The binder covers a surface made of a helix, neighboring strands and a loop on a DUF4375 domain-containing protein from Pedobacter psychrophilus. Aromatic and aliphatic side chains lie across this patch, with charged and polar ones among them.

Target sequence: MTKNVLYLQSFIIILNLENNLIVIKVKIDNEKQPTYINITTKNNGVNITYAYHVLQSDKNEFGNINCYIPAFDIYFFAKSEEEGVLIGKALTKTFFSYWFSNQGMEKFALEINRLGFTSKNHQTAMFQLVKEKKIKNSIRFNSIRENIPAGFETARKKIQTGELNAA

Starting design, a 72-residue minibinder: MTISEKLKALRAKAESIAGMGPKAYETNLFEAYMEETALAYRESEMTEEEKKELHEINRIIRELARVYLARN

In silico complex, binder last:
């Protein structure tokens, strides 16, 4: 069974174990995926928490690891897996600061929608961010973005979280 | 713009960030990494010299990101 089967939403894995063919149906429950954005109002400000995967390749000819964050479409290089985690934390934090704080709630909403983030009450969530430009309590978005660049077929996957407090 | 011209512009931007105040630093760091990302997707179109330049620019941007994280 190849790794590529694991990136499909709801797929069947066929294993040949000791001359027995075993059919395993694997469901990927998007509501339980660790990739999310939570936006919450707190004390005259906004708290954003988020989670994402970092994919990390083997070292290339320049001694760098290729790193990719599918949720936010962030591609970068690092000297090591540990550095890749740290740089990824910095870059994801700047992503939210740029879109939410610098560009504004409307542009932020449009960007995460473009990246495939959805909410349970998506139209209401988008209306709050785009038209009202207000968050009453909290909004949760999830993503199942699976666009994997070439060269990441055998990449290691690491789950990371982050936080930004915005005004 | 050609890839070489984009790399030249990106290096200039990356080298200018270290002296910026906190808000400008943050904004320009994000912009630099987005352009680096766009160029990284095109690495297969690059000469060996262009690839070397991209990875050197990446070294500069990585240091800027480490400083950003330490401050924030």
């Amino acid at each position: 069974m190849t790794k590529n089967v694991l990136y499909l939403q709801s797929f069947i894995i066929i294993l040949n174990l000791e001359n027995n063919l075993i059919v395993i149906k694997v469901k990927i429950d998007n509501e339980k995926q660790p990739t999310y954005i939570n936006i919450t109002t707190k004390n005259n400000g906004v708290n954003i928490t988020y989670a994402y995967h970092v994919l990390q390749s083997d070292k290339n000819e320049f001694g760098n690891i290729n790193c990719y964050i599918p949720a936010f479409d962030i591609y970068f290089f690092a000297k090591s897996e540990e550095e890749g985690v740290l740089i990824g934390k910095a870059l994801t934090k700047t992503f939210f600061s740029y879109w939410f704080s610098n560009q504004g709630m409307e542009k932020f909403a449009l960007e995460i929608n473009r990246l495939g983030f959805t909410s349970k009450n998506h139209q209401t969530a988008m209306f709050q961010l785009v038209k009202e430009k207000k968050i009453k309590n909290s909004i949760r978005f999830n993503s199942i973005r699976e666009n994997i660049p070439a060269g990441f077929e055998t990449a290691r996957k690491k789950i990371q979280t982050g936080e930004l407090n915005a005004a | 713009m050609t890839i070489s011209e984009k790399l030249k512009a990106l290096r200039a931007k990356a080298e200018s960030i270290a002296g910026m105040g906190p808000k400008a630093y943050e904004t320009n760091l994000f912009e630099a990494y987005m352009e680096e990302t766009a160029l990284a997707y095109r690495e297969s179109e690059m000469t060996e010299e262009e690839k070397k330049e991209l990875h050197e620019i990446n070294r500069i941007i990585r240091e800027l990101a480490r400083v950003y994280l330490a401050r924030n």

The binder meets this surface with its second and third helices, and every mutation is made in the binder. All structures and outcomes here are computed, not measured.

## Round 1: Glu48→Arg

If Glu48→Arg were the only change to the starting design, would predicted binding stay the same?

Result: No, it would increase. On the binder's third helix, Glu48 sits close to the target's Glu61, pairing two negative charges. Arginine forms a salt bridge there instead, probably turning repulsion into attraction. This variant becomes the current lead.

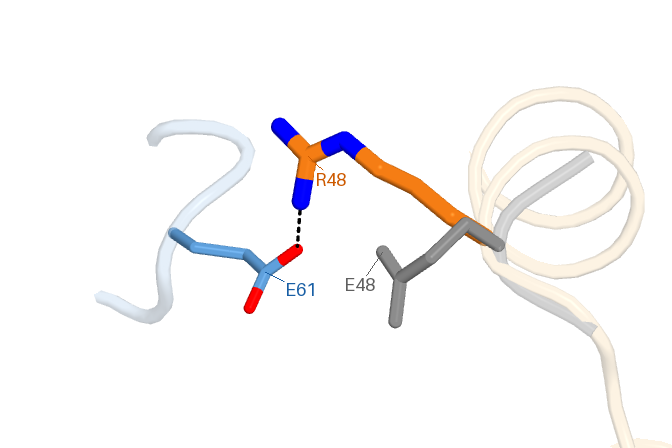
Glu48→Arg beside target Glu61, with the old side chain gray, the new one orange and target residues blue. The close-ups each come from a single predicted structure, whose polar contacts are dashed; the text goes by what most predictions agree on, which may be fewer bonds.

## Round 2: His55→Tyr

Is the His55→Tyr variant predicted to bind worse than the current lead?

Result: Yes, worse. Both rings at this third-helix position rest against the target's Phe62 and Phe77, but tyrosine trades a hydrogen bond to target Asn64 for one to Asn60. That exchange may be unfavorable in this design. His55 stays.

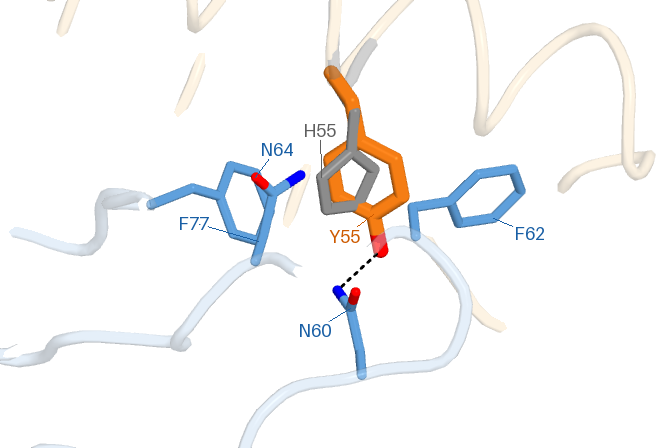
His55→Tyr with target Asn60, Phe62, Asn64 and Phe77.

## Round 3: Ala65→Gly

What does Ala65→Gly do to predicted affinity?

Result: It lowers it. Ala65, on the third helix, touches the target's Ile87, whereas glycine only grazes Ile87 and Ala90. Removing the methyl group likely costs hydrophobic contact and makes the helix more flexible. Ala65 stays.

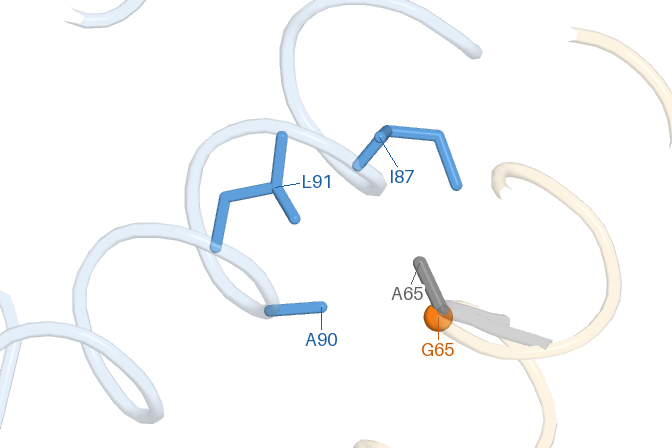
Ala65→Gly with target Ile87, Ala90 and Leu91.

## Round 4: Glu26→Leu

Is modelled binding better after Glu26→Leu, or not?

Result: It is not; it is far worse. On the second helix, Glu26 hydrogen-bonds to the target's Ser97. Leucine lies against Thr94 and Ser97 but cannot make that bond. Farther away, binder Ala65 loses target Ile87, and binder Tyr68 loses Ala90 and Lys93, so a wider shift may contribute. The mutation is dropped.

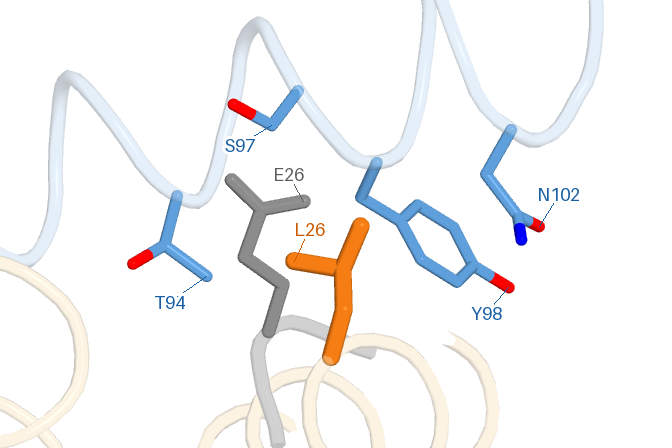
Glu26→Leu with target Thr94, Ser97 and Tyr98.

## Round 5: Ala65→Leu

Which tag fits the predicted binding of Ala65→Leu: better, worse or tie?

Result: Better. Alanine reaches only the target's Ile87, while leucine extends to Ala90 and Leu91 too. Filling this hydrophobic patch appears to outweigh the contacts that binder Thr37 and Ala40 lose with target Tyr75, and it fits the decline seen with glycine. Leu65 joins the current lead.

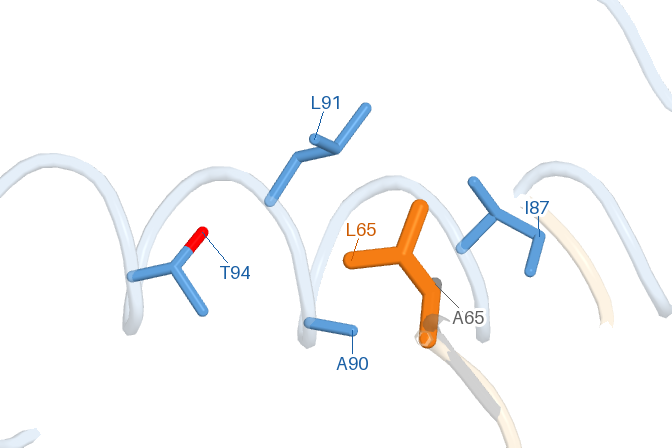
Ala65→Leu with target Ile87, Ala90, Leu91 and Thr94.

## Round 6: Phe30→Lys

With Phe30→Lys as the only difference from the current lead, would predicted binding hold steady?

Result: No, it would fall sharply. Phe30, on the second helix, nestles among the target's Thr94, Phe95 and Tyr98. Lysine loses Phe95, and neighboring binder residues lose contacts too. A flexible, charged chain is probably a poor substitute for a ring in this aromatic site. Phe30 stays.

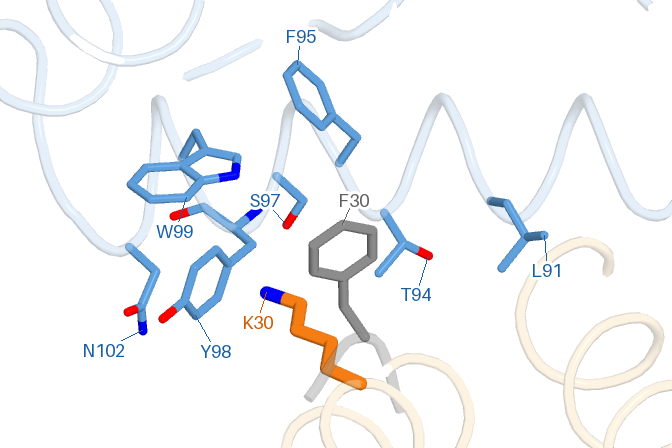
Phe30→Lys with target Thr94, Phe95, Tyr98 and Trp99.

## Round 7: Phe30→Ile and Glu43→Arg

Is a variant with Phe30→Ile and Glu43→Arg expected to bind worse than the current lead?

Result: Yes, far worse. Isoleucine keeps the target's Tyr98 but gives up Thr94 and Phe95. Along the same helix, Glu43 only brushes target Phe62, while arginine meets and hydrogen-bonds to Tyr75. The mutations are not separated, but together with round 6 the result suggests that position 30 needs a ring's shape as well as hydrophobicity. Neither is kept.

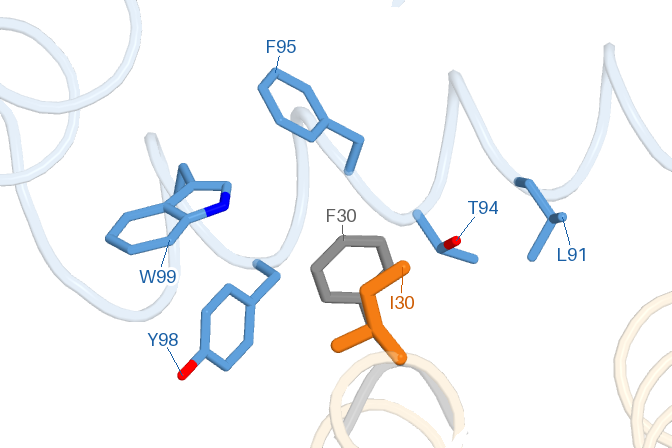
Phe30→Ile with target Thr94, Phe95 and Tyr98.

## Round 8: Asn72→Gln

How does Asn72→Gln affect computed affinity?

Result: It lowers it greatly. Asn72, the binder's last residue, hydrogen-bonds through its backbone to the target's Lys93. Glutamine makes no lasting contact, and binder Leu69 slips away from target Lys89. Since glutamine has the same backbone, the contacts do not explain why so small a change costs so much. Asn72 stays.

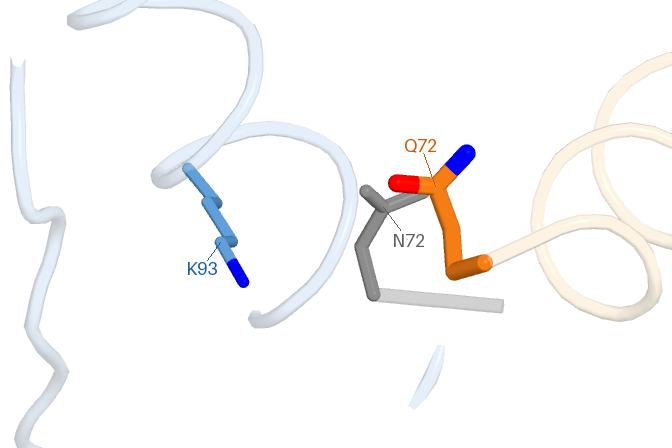
Asn72→Gln beside target Lys93.

## Round 9: Lys51→Arg and Arg66→Phe

Is predicted binding better after Lys51→Arg and Arg66→Phe, or not?

Result: No, it is worse. Both lie on the third helix. Lys51 skims the target's Phe62, whereas arginine settles against it and forms a salt bridge with Glu61. Phe66 touches target Glu83 and Ile87 but gives up Arg66's salt bridge to Glu83. Leaving that acid beside a nonpolar ring may be costly, though neither mutation is tested alone. Both are dropped.

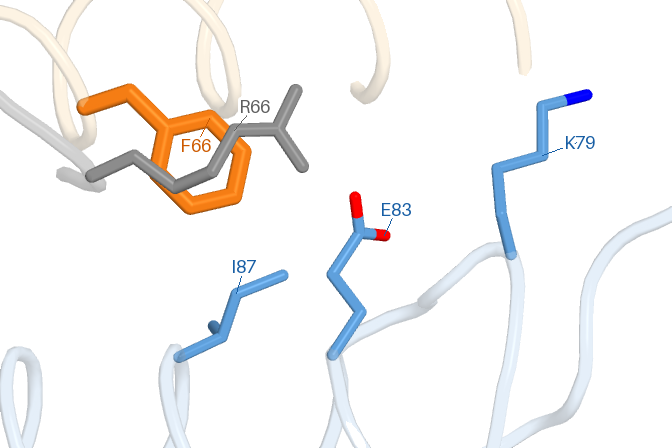
Arg66→Phe with target Lys79, Glu83 and Ile87.

## Round 10: His55→Tyr and Tyr68→Trp

How should the predicted binding of His55→Tyr with Tyr68→Trp be tagged: better, worse or tie?

Result: Better. Tyr55 keeps histidine's contacts with the target's Phe62 and Phe77. Near the end of the third helix, Trp68 keeps target Lys93 and Thr94 but loses Ala90. Elsewhere, binder Arg48 gains target Phe62 and binder Arg66 gains Leu86.

The broader indole may cover the target helix better. However, although His55→Tyr fared worse in round 2, the current lead has since acquired Leu65, so tryptophan cannot be given sole credit. Both mutations are carried forward.

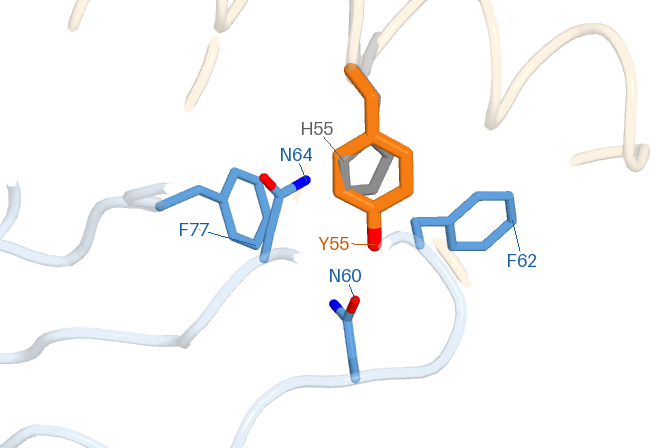
His55→Tyr with target Asn60, Phe62, Asn64 and Phe77.

## Round 11: Ala40→Val and Leu65→Met

If Ala40→Val and Leu65→Met were the only differences from the current lead, would modelled binding remain the same?

Result: No, it would drop steeply. On the second helix, Ala40 touches the target's Phe77, while valine touches Tyr75 instead. Met65 meets the same Ile87, Ala90 and Leu91 as leucine. Valine's branching suits helices poorly and methionine is more flexible, but the contacts do not show which mutation matters. Neither is kept.

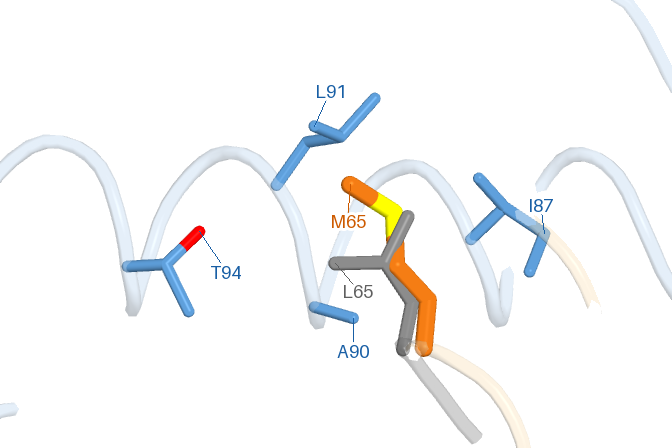
Leu65→Met with target Ile87, Ala90 and Leu91.

## Round 12: Tyr55→Phe and Leu65→Gln

Is a variant with Tyr55→Phe and Leu65→Gln predicted to bind worse than the current lead?

Result: Yes, much worse. No reliable bound arrangement emerges, so the new contacts are unknown. Position 55, previously against the target's Phe62 and Phe77, loses its hydroxyl. Position 65 brings a polar amide where leucine met Ile87, Ala90 and Leu91. That mismatch is a plausible cause, but it is not isolated. Both are dropped.

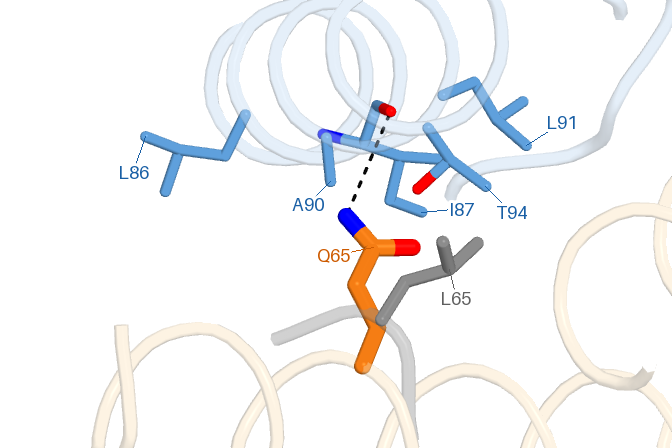
Leu65→Gln with target Ile87, Ala90 and Leu91.

## Round 13: Glu31→Arg

What does Glu31→Arg do to expected affinity?

Result: It lowers it. Both side chains at this second-helix position lean against the target's Tyr98. The charge is reversed, but the contacts are unchanged and do not explain the decline. Glu31 stays.

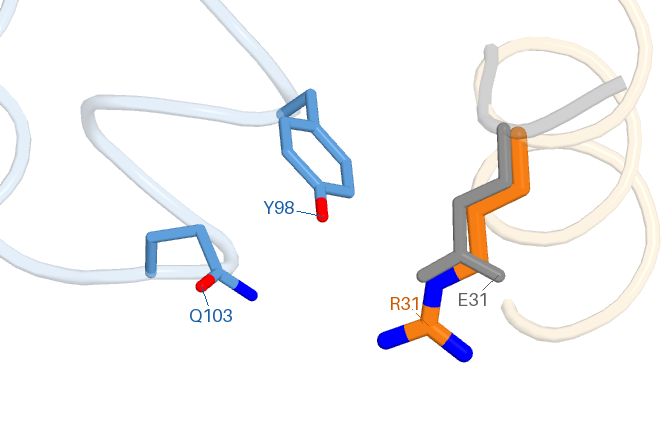
Glu31→Arg with target Tyr98 and Gln103.

## Round 14: Thr37→Lys and Arg62→Asn

Is computed binding better after Thr37→Lys and Arg62→Asn, or not?

Result: Yes, better. On the second helix, Thr37 hardly reaches the target's Tyr75. The longer lysine lies along that ring, forms a salt bridge with Asp73 and hydrogen-bonds to the Asp73 backbone. Binder Tyr41 also gains a hydrogen bond to Asp73.

On the third helix, Asn62 keeps target Ile87 and exchanges arginine's salt bridge to Glu83 for a hydrogen bond to the Phe77 backbone. Both mutations offer hydrogen-bond donors to the target's strands, which may explain their joint gain. Both enter the current lead.

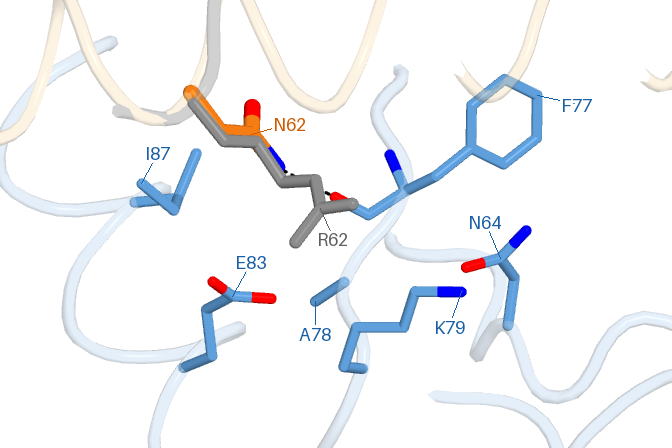
Arg62→Asn with target Phe77, Glu83 and Ile87.

## Round 15: Glu43→Asp and Leu54→Val

For predicted binding, is Glu43→Asp with Leu54→Val better, worse or a tie?

Result: A tie. Glu43 only grazes the target's Phe77, and aspartate has no stable contact. On the third helix, valine nearly loses leucine's contact with Phe77. Binder Tyr41 loses its bond to target Asp73, while binder Arg59 gains a salt bridge to Glu83. The losses may be minor or offset. The current lead stands.

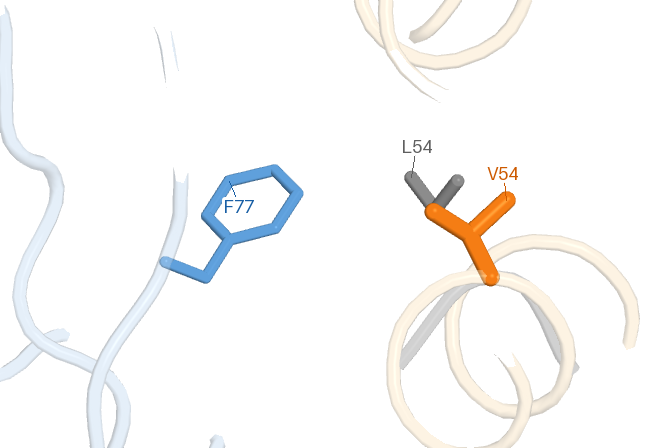
Leu54→Val beside target Phe77.

## Round 16: Glu26→Leu and Leu54→Gln

If only Glu26→Leu and Leu54→Gln were changed, would predicted binding remain the same?

Result: Yes, about the same. Leu26 again trades the hydrogen bond to target Ser97 for contact with Thr94 and Ser97, and Gln54 still touches Phe77. Binder Phe30 gains target Trp99, and binder Arg59 pairs with Glu83. The contrast with round 4 suggests that the cost of Leu26 depends on the rest of the binder. Neither mutation is kept.

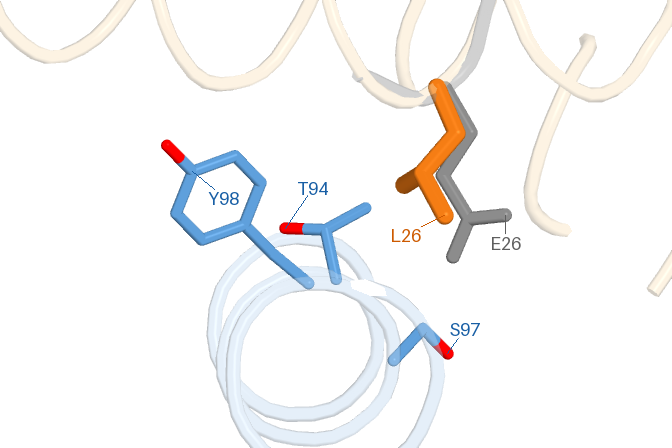
Glu26→Leu with target Thr94, Ser97 and Tyr98.

## Round 17: Tyr41→Leu

Is the Tyr41→Leu variant predicted to bind worse than the current lead?

Result: No, they are comparable. Tyr41, on the second helix, hydrogen-bonds to the target's Asp73 and rests against Tyr75, while leucine makes only faint contact with Tyr75. Binder Lys37 engages both residues, perhaps making tyrosine dispensable. The current lead is unchanged.

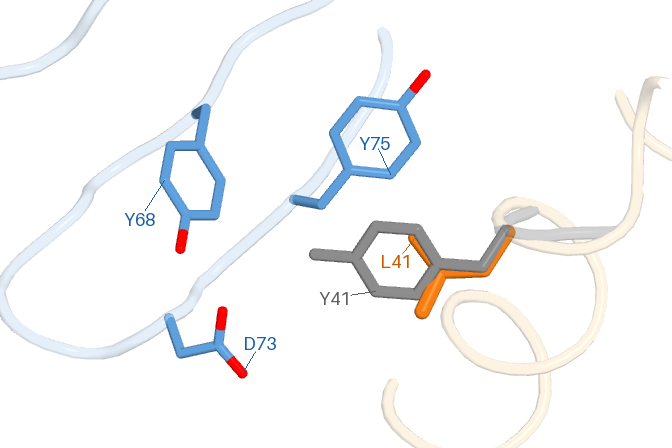
Tyr41→Leu with target Tyr68, Asp73 and Tyr75.

## What the target wants

The best design comes from round 14 and carries Thr37→Lys, Glu48→Arg, His55→Tyr, Arg62→Asn, Ala65→Leu and Tyr68→Trp. It is predicted to bind far better than the starting design, with a confidently modelled interface.

Final sequence: MTISEKLKALRAKAESIAGMGPKAYETNLFEAYMEEKALAYRESEMTREEKKELYEINRIINELLRVWLARN

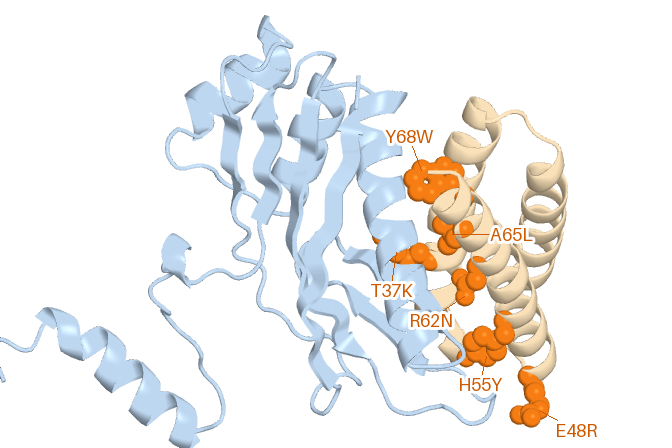
The whole final complex, with the target pale blue, the binder pale orange and side chains that differ from the start shown as orange spheres.

Along the target's helix, the predictions favor fitted hydrophobic side chains: binder Phe30 against Thr94, Phe95 and Tyr98, and binder Leu65 against Ile87, Ala90 and Leu91. They also favor binder Tyr55 and Trp68 as a pair, the first against target Phe62 and Phe77, the second against Lys93 and Thr94.

Near the target's acids, they favor positive charge: binder Arg48 for Glu61 and, with less direct evidence, Lys37 for Asp73 and Arg66 for Glu83. Binder Asn62, favored together with Lys37, supplies a short polar link to the target backbone. Binder positions 41, 43 and 54 appear more tolerant.

The predictions argue against an acid at binder position 48, glycine at 65, loss of the ring at 30, arginine at 31 and glutamine at 72. Leucine at 26 is risky and depends on context, while methionine or glutamine at 65, valine at 40 and phenylalanine at 66 are disfavored in the combinations tried.